# Antibody Fv design against an antitoxin Xre-like helix-turn-helix domain-containing protein

Target sequence: MAIPAHAPQVSEDQVLLEAVLNTADHLGFKKKELSEIIHLDERTLRRRSGLAPQSAEGQLALLLVRAYRSAFVLMGGEEGARTWFATANRAL

Starting Fv (each chain numbered sequentially; H: marks heavy-chain residues, L: light-chain residues, and target residues have no prefix): VH: EVQLQQSGPELVQPGASVKISCKTSGYSFDGVEYHWVKQSHGKSLEWIGGIDAYLGLLSYKQSFKDKATLTVDKSSSTAYMELNSLTSEDSAVYYCATFRFAYWGQGTLVTVSA VL: DILLTQSPAILSVSPGERVSFSCRASQSVDEELHWFQQRINGSPRLLIEYADELASGIPSRFSGSGSGTDFTLTINSVESEDIADYYCQQSDGPLKTFGSGTKLEIK

All structures and outcomes here are computed, so each verdict reflects a predicted interface score and not a measured affinity.

## 1. H:Ser59 and L:Tyr50

Changing H: serine 59 to arginine and L: tyrosine 50 to lysine ranks lower than the parent sequence, here the starting design. In CDR-H2, H:Arg59 gains a hydrogen bond to His26 and a salt bridge with Glu78, but sits near Arg82. In CDR-L2, the tyrosine lies against Lys31 and Arg46, whereas L:Lys50 holds only Arg46 and brings a like charge to Lys31. Repulsion at either site may outweigh the gains.

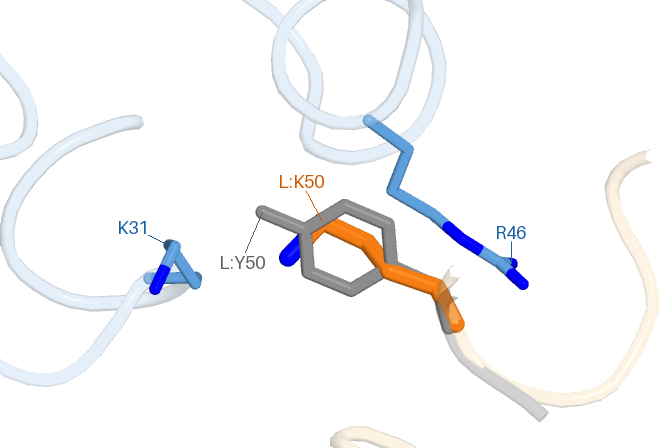
L: tyrosine 50 to lysine beside Lys31 and Arg46, with the old side chain gray, the new one orange and target residues blue. Throughout, dashed lines are the polar contacts of just the one model drawn; a bond that most other predictions lack is treated as absent in the text.

## 2. H:Glu33 and H:Phe99

The mutant with H: glutamate 33 to alanine and H: phenylalanine 99 to asparagine is inferior by the score. Position 33, in CDR-H1, makes little contact either way. In CDR-H3, the phenylalanine rests on Val10 and Glu18, with a backbone hydrogen bond to Arg48; asparagine trades these for a hydrogen bond to Asn22. The pose shifts, and H:Arg100 loses its salt bridge with Glu18.

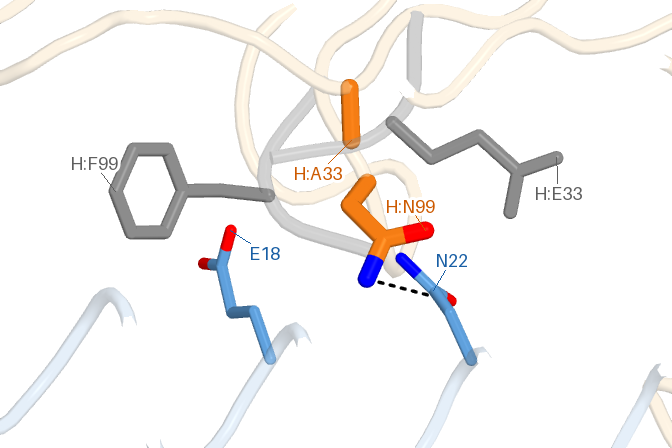
H: glutamate 33 to alanine and phenylalanine 99 to asparagine near Glu18 and Asn22, with the old binder overlaid on the new pose.

## 3. H:Phe99 and H:Ala102

Pairing H: phenylalanine 99 to asparagine with H: alanine 102 to serine is predicted to impair binding. H:Asn99 only grazes Glu18, and position 102 loses its faint contact with Arg48. The H:Arg100 salt bridge breaks again, suggesting that the phenyl ring helps position its neighbor.

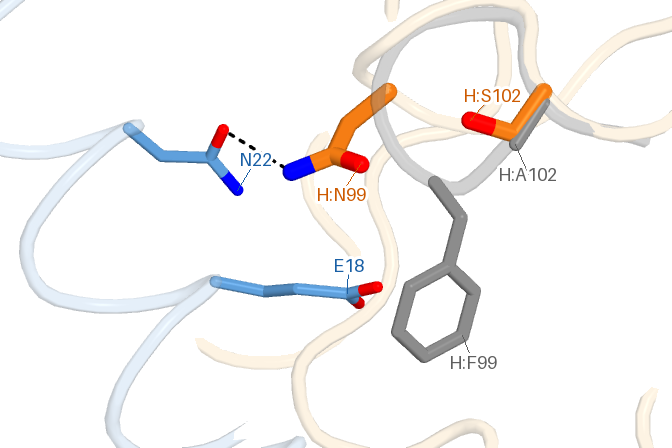
H: phenylalanine 99 to asparagine and alanine 102 to serine near Glu18 and Asn22, with the old binder overlaid on the new pose.

## 4. L:Tyr50 and L:Asp92

With L: tyrosine 50 to leucine and L: aspartate 92 to serine, the Fv is less likely to bind, by the model. Leucine still meets Arg46 but no longer covers Lys31. In CDR-L3, neutral serine gives up the aspartate's salt bridge with Lys30. Either loss at these adjacent lysines could be responsible.

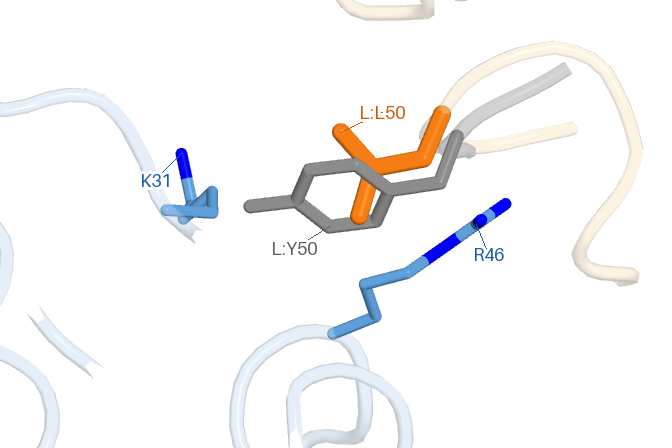
L: tyrosine 50 to leucine, with Lys31 and Arg46.

## 5. H:Phe99 and H:Arg100

Substituting H: phenylalanine 99 to proline and H: arginine 100 to tyrosine ranks far lower. The arginine pairs with Glu18, lies along Leu21 and Arg48, and bonds to Arg48 through its backbone. Tyrosine settles on Arg47 instead, while proline scarcely reaches Glu18. The pose moves, and the salt bridges to Arg48 and Lys30 disappear.

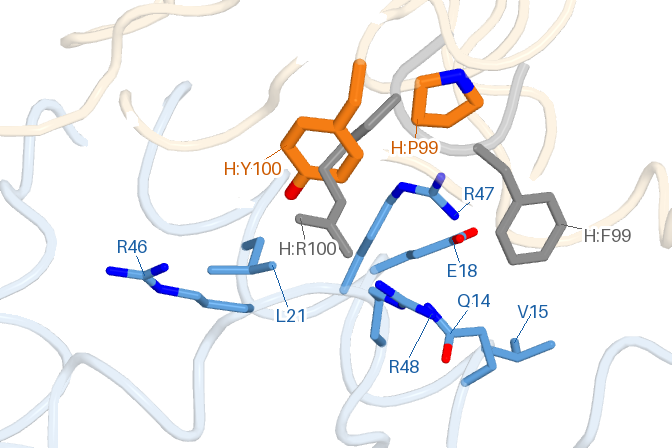
H: phenylalanine 99 to proline and arginine 100 to tyrosine, with Glu18, Leu21, Arg47 and Arg48.

## 6. L:Tyr50 and L:Gly93

The mutant with L: tyrosine 50 to tryptophan and L: glycine 93 to isoleucine ranks about level with the parent sequence, which is retained. Tryptophan covers both Lys31 and Arg46 and hydrogen-bonds to the Arg46 backbone. A broad aromatic face probably suits these long basic side chains. Position 93 remains at the fringe of Asp25.

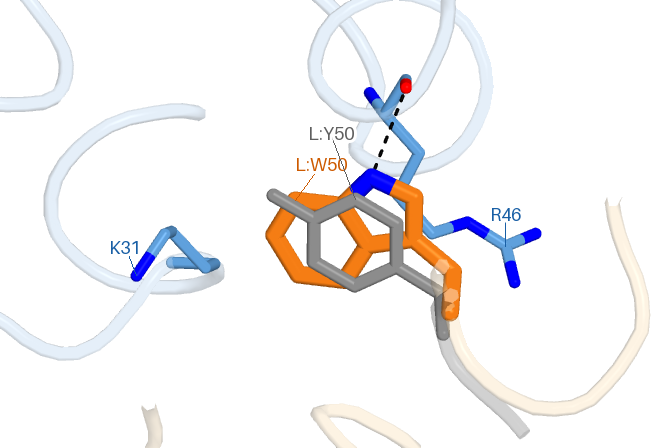
L: tyrosine 50 to tryptophan, with Lys31 and Arg46.

## 7. H:Tyr54 and H:Leu57

Changing H: tyrosine 54 to serine and H: leucine 57 to methionine, both in CDR-H2, is predicted to improve binding. Serine gives up the tyrosine's packing and hydrogen bond with Arg69. Methionine occupies the same site as leucine, against His26, Tyr68 and Phe72, where its flexibility may allow a better fit. Elsewhere, H:Glu33 gains a hydrogen bond to His26 and H:Tyr103 meets Val10. Neither substitution can be credited alone, and both enter the parent sequence.

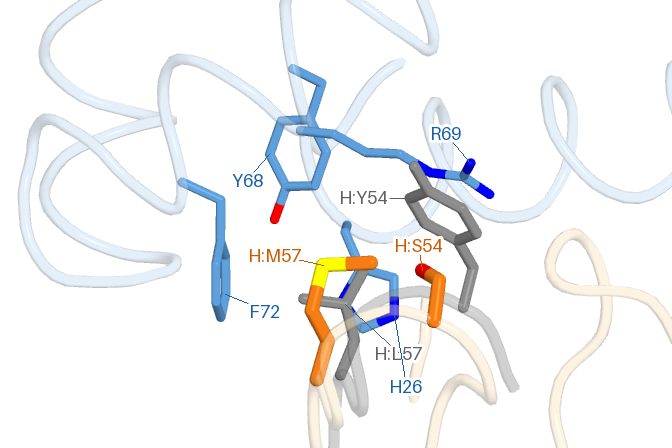
H: tyrosine 54 to serine and leucine 57 to methionine, with His26, Tyr68, Arg69 and Phe72.

## 8. H:Phe99 and L:Tyr50

Combining H: phenylalanine 99 to glutamine with L: tyrosine 50 to arginine makes binding far less likely, by the model. No reliable pose emerges, so the new contacts are unknown. Plausible causes are the loss of the ring against Val10, Gln14, Val15 and Glu18, and a positive charge introduced near Lys31 and Arg46.

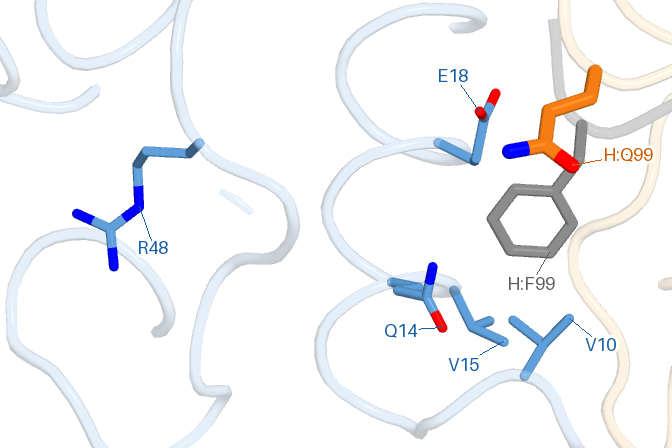
H: phenylalanine 99 to glutamine, with Val10, Gln14, Val15, Glu18 and Arg48.

## 9. H:Met57 and H:Arg100

The mutant with H: methionine 57 to tyrosine and H: arginine 100 to glutamate is far inferior by the score. The model again cannot place the Fv with confidence. Glutamate would face acidic Glu18 where arginine forms a salt bridge, and tyrosine may crowd the site beside Tyr68 and Phe72.

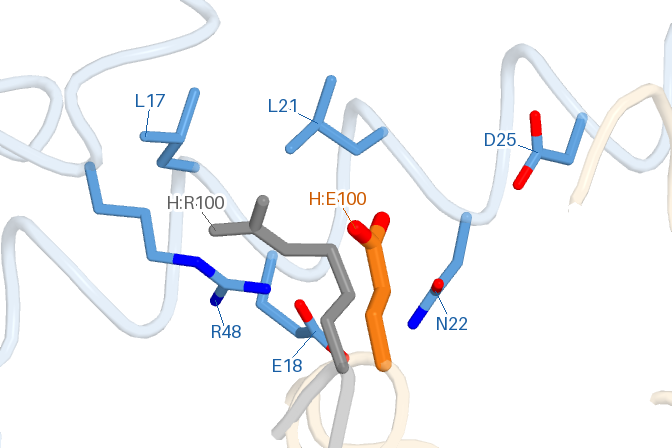
H: arginine 100 to glutamate, with Glu18, Leu21, Asp25 and Arg48.

## 10. L:Glu31 and L:Glu53

With L: glutamate 31 to methionine and L: glutamate 53 to isoleucine, the mutant ranks higher and becomes the parent sequence. In CDR-L1, methionine stays against Arg46 without the glutamate's salt bridge. In CDR-L2, isoleucine also presses on Arg46, which the old glutamate only brushes. Nonpolar cover for the arginine's long side chain may be worth more than an exposed ion pair.

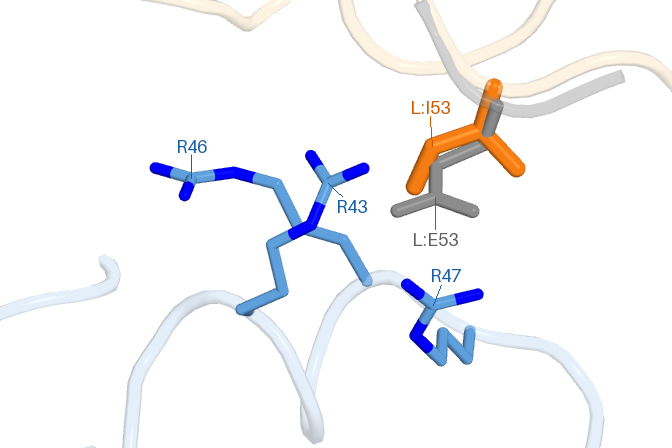
L: glutamate 53 to isoleucine, with Arg43, Arg46 and Arg47.

## 11. H:Gly31 and L:Ala55

Introducing H: glycine 31 to leucine and L: alanine 55 to glutamine is predicted to impair binding. The glycine's backbone hydrogen-bonds to Asn22 and the Ala19 backbone. Leucine exchanges these bonds for packing on Val15, Ala19 and Arg69, and H:Asp30 loses its salt bridge with Arg69. L: position 55 stays clear of the target, so the likelier cause is that added bulk keeps CDR-H1 from approaching the helix closely.

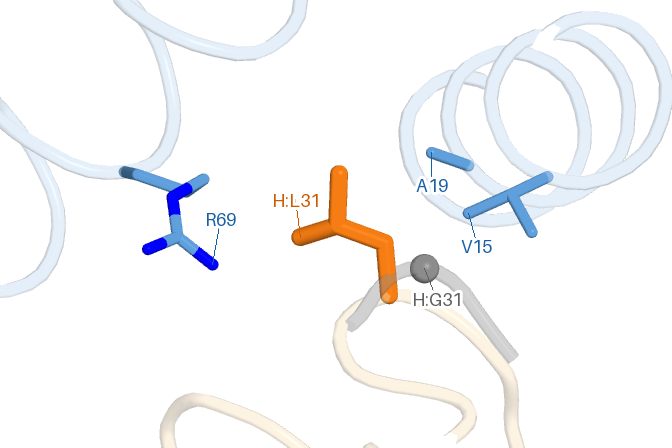
H: glycine 31 to leucine, with Val15, Ala19 and Arg69.

## 12. H:Leu58 and L:Gly93

The substitutions H: leucine 58 to valine and L: glycine 93 to leucine rank lower. Valine loses a marginal contact with Glu78, and L:Leu93 merely skims Asp25 and Lys30. These local changes explain little, although H:Met57 leaves Tyr68 for Glu78 and CDR-H3 loses its backbone bonds to Arg48.

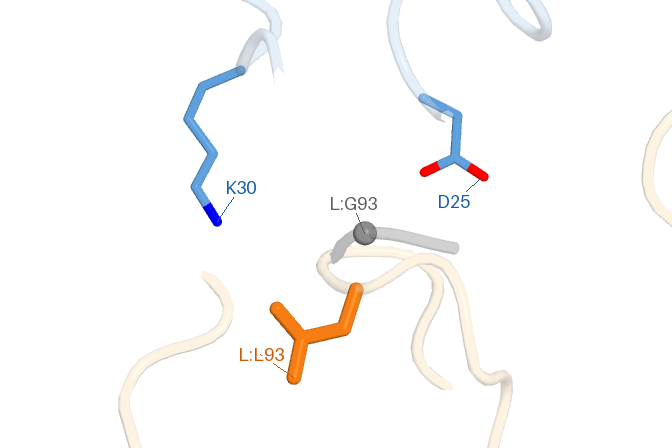
L: glycine 93 to leucine, with Asp25 and Lys30.

## 13. H:Phe29 and L:Tyr50

Changing H: phenylalanine 29 to tryptophan and L: tyrosine 50 to aspartate is inferior by the score. Tryptophan keeps the CDR-H1 contact with Val10. Aspartate replaces the tyrosine's packing with salt bridges to Lys31 and Arg46, while CDR-H3 again loses its backbone bonds to Arg48. Complementary charge seems a poor replacement for the ring, though the tryptophan may share the blame.

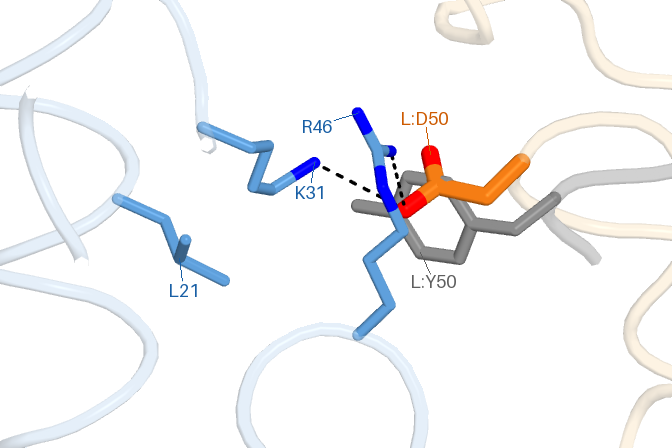
L: tyrosine 50 to aspartate, with Leu21, Lys31 and Arg46.

## 14. H:Glu33 and H:Arg100

The mutant with H: glutamate 33 to tyrosine and H: arginine 100 to threonine is less likely to bind, by the model. Tyrosine lies against Asn22 and His26 but lacks the glutamate's hydrogen bond to His26. Short, neutral threonine hydrogen-bonds to Glu18, yet forfeits the salt bridge and the Leu21 contact.

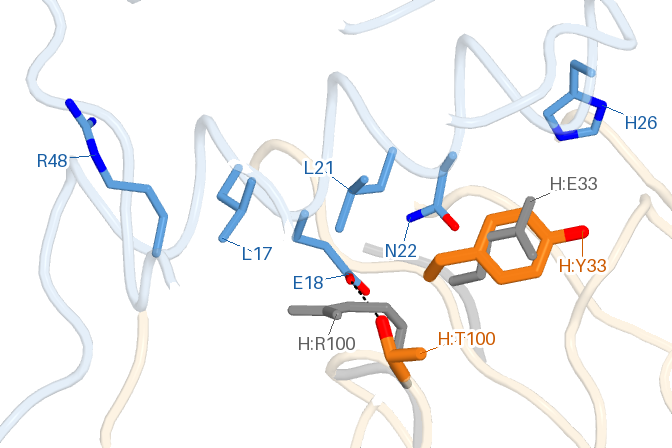
H: glutamate 33 to tyrosine and arginine 100 to threonine, with Glu18, Leu21, Asn22 and His26.

## 15. H:Phe29 and L:Asp52

Pairing H: phenylalanine 29 to leucine with L: aspartate 52 to tyrosine leaves predicted binding essentially unchanged, and the parent sequence stands. Leucine lets go of Val10. Tyrosine just reaches Arg43 and Arg47, where the aspartate has no stable contact. Both positions appear peripheral, unless their effects cancel.

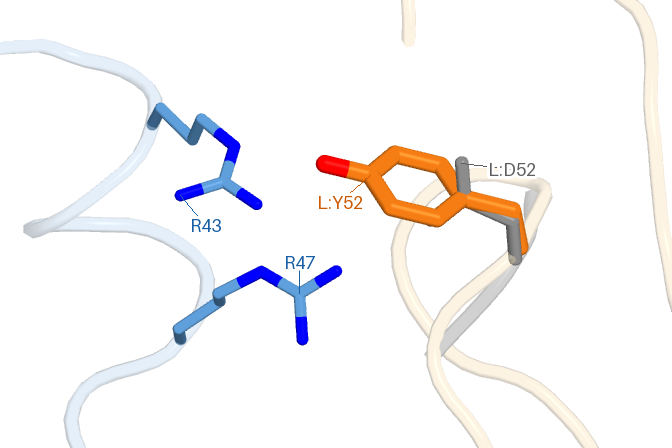
L: aspartate 52 to tyrosine, with Arg43 and Arg47.

## 16. H:Leu55 and H:Phe99

With H: leucine 55 to glutamine and H: phenylalanine 99 to asparagine, the mutant ranks far lower. Leucine touches Arg69 and Phe72, but polar glutamine retains only Arg69. Asparagine abandons Val10, and H:Arg100 loses its packing on Glu18 and its backbone bond to Arg48. Thinning the hydrophobic contact in two loops at once may explain the size of the drop.

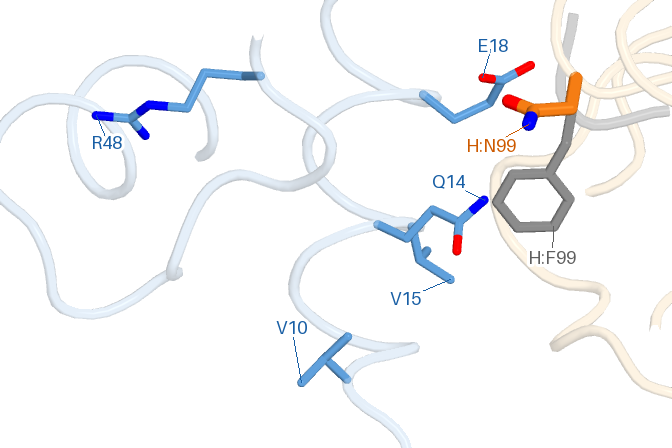
H: phenylalanine 99 to asparagine, with Val10, Gln14, Val15, Glu18 and Arg48.

## 17. H:Phe99 and H:Arg100

Substituting H: phenylalanine 99 to histidine and H: arginine 100 to isoleucine is predicted to impair binding severely. Histidine hydrogen-bonds to Glu18 but leaves Val10. Isoleucine hardly meets Glu18 or Leu21 and cannot form a salt bridge. L:Glu49 also loses its ion pair with Arg48, suggesting that this framework contact depends on how CDR-H3 sits.

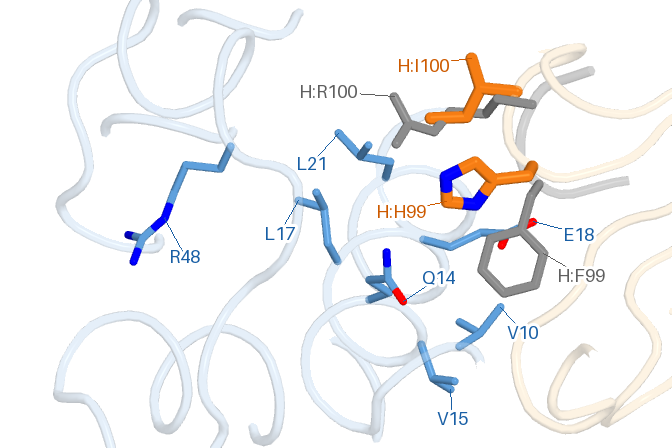
H: phenylalanine 99 to histidine and arginine 100 to isoleucine, with Val10, Glu18, Leu21 and Arg48.

## 18. H:Leu55 and H:Arg100

The mutant with H: leucine 55 to arginine and H: arginine 100 to asparagine is far inferior by the score. H:Arg55 makes no lasting contact, perhaps repelled by Arg69, where leucine fits. H:Asn100 offers only a backbone hydrogen bond to Glu18. CDR-H1 also loses its salt bridge with Arg69 and a hydrogen bond to Asn22.

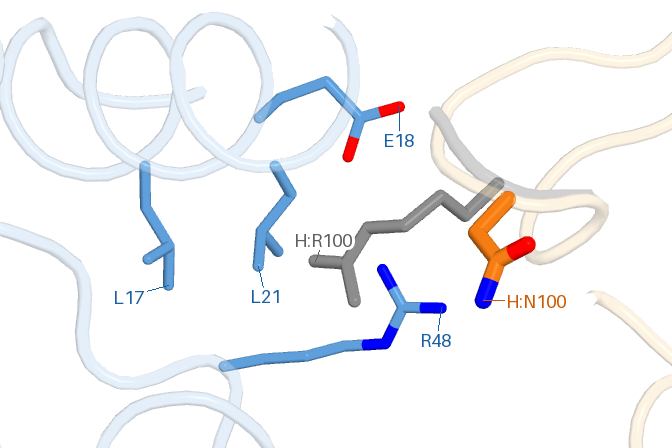
H: arginine 100 to asparagine, with Leu17, Glu18, Leu21 and Arg48.

## What the predictions favor for this target

The best design is mutant 10, carrying H:Ser54, H:Met57, L:Met31 and L:Ile53. It ranks higher than the start, and its predicted interface is moderately confident.

Final sequence: VH: EVQLQQSGPELVQPGASVKISCKTSGYSFDGVEYHWVKQSHGKSLEWIGGIDASLGMLSYKQSFKDKATLTVDKSSSTAYMELNSLTSEDSAVYYCATFRFAYWGQGTLVTVSA VL: DILLTQSPAILSVSPGERVSFSCRASQSVDMELHWFQQRINGSPRLLIEYADILASGIPSRFSGSGSGTDFTLTINSVESEDIADYYCQQSDGPLKTFGSGTKLEIK

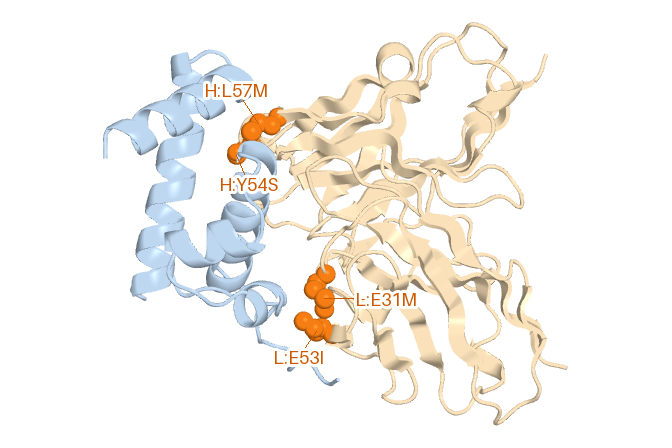
The final complex, with the target pale blue, the binder pale orange and side chains that differ from the start as orange spheres.

Because every mutant carries two substitutions, preferences at single positions are inferences. The clearest is for H:Phe99, a hydrophobic ring against Val10 and Glu18, beside H:Arg100, a long cation that reaches Glu18 and Leu21. Every mutant that replaces either ranks lower. The predictions also favor glycine at H:31 for backbone bonding to the helix, H:Glu33 facing His26, and nonpolar side chains at H:55 and H:57 around Phe72.

In the light chain, they favor tyrosine or tryptophan at L:50 across Lys31 and Arg46, with nonpolar L:Met31 and L:Ile53 around Arg46. The best design retains salt bridges from L:Glu32 to Lys31, L:Glu49 to Arg48, L:Asp92 to Lys30, L:Lys96 to Asp25 and H:Asp30 to Arg69.

The changes to avoid, by the model, are polar or charged replacements for H:Leu55 and H:Phe99, loss of the arginine at H:100, bulk at H:31, and a nonaromatic residue at L:50, even one of complementary charge.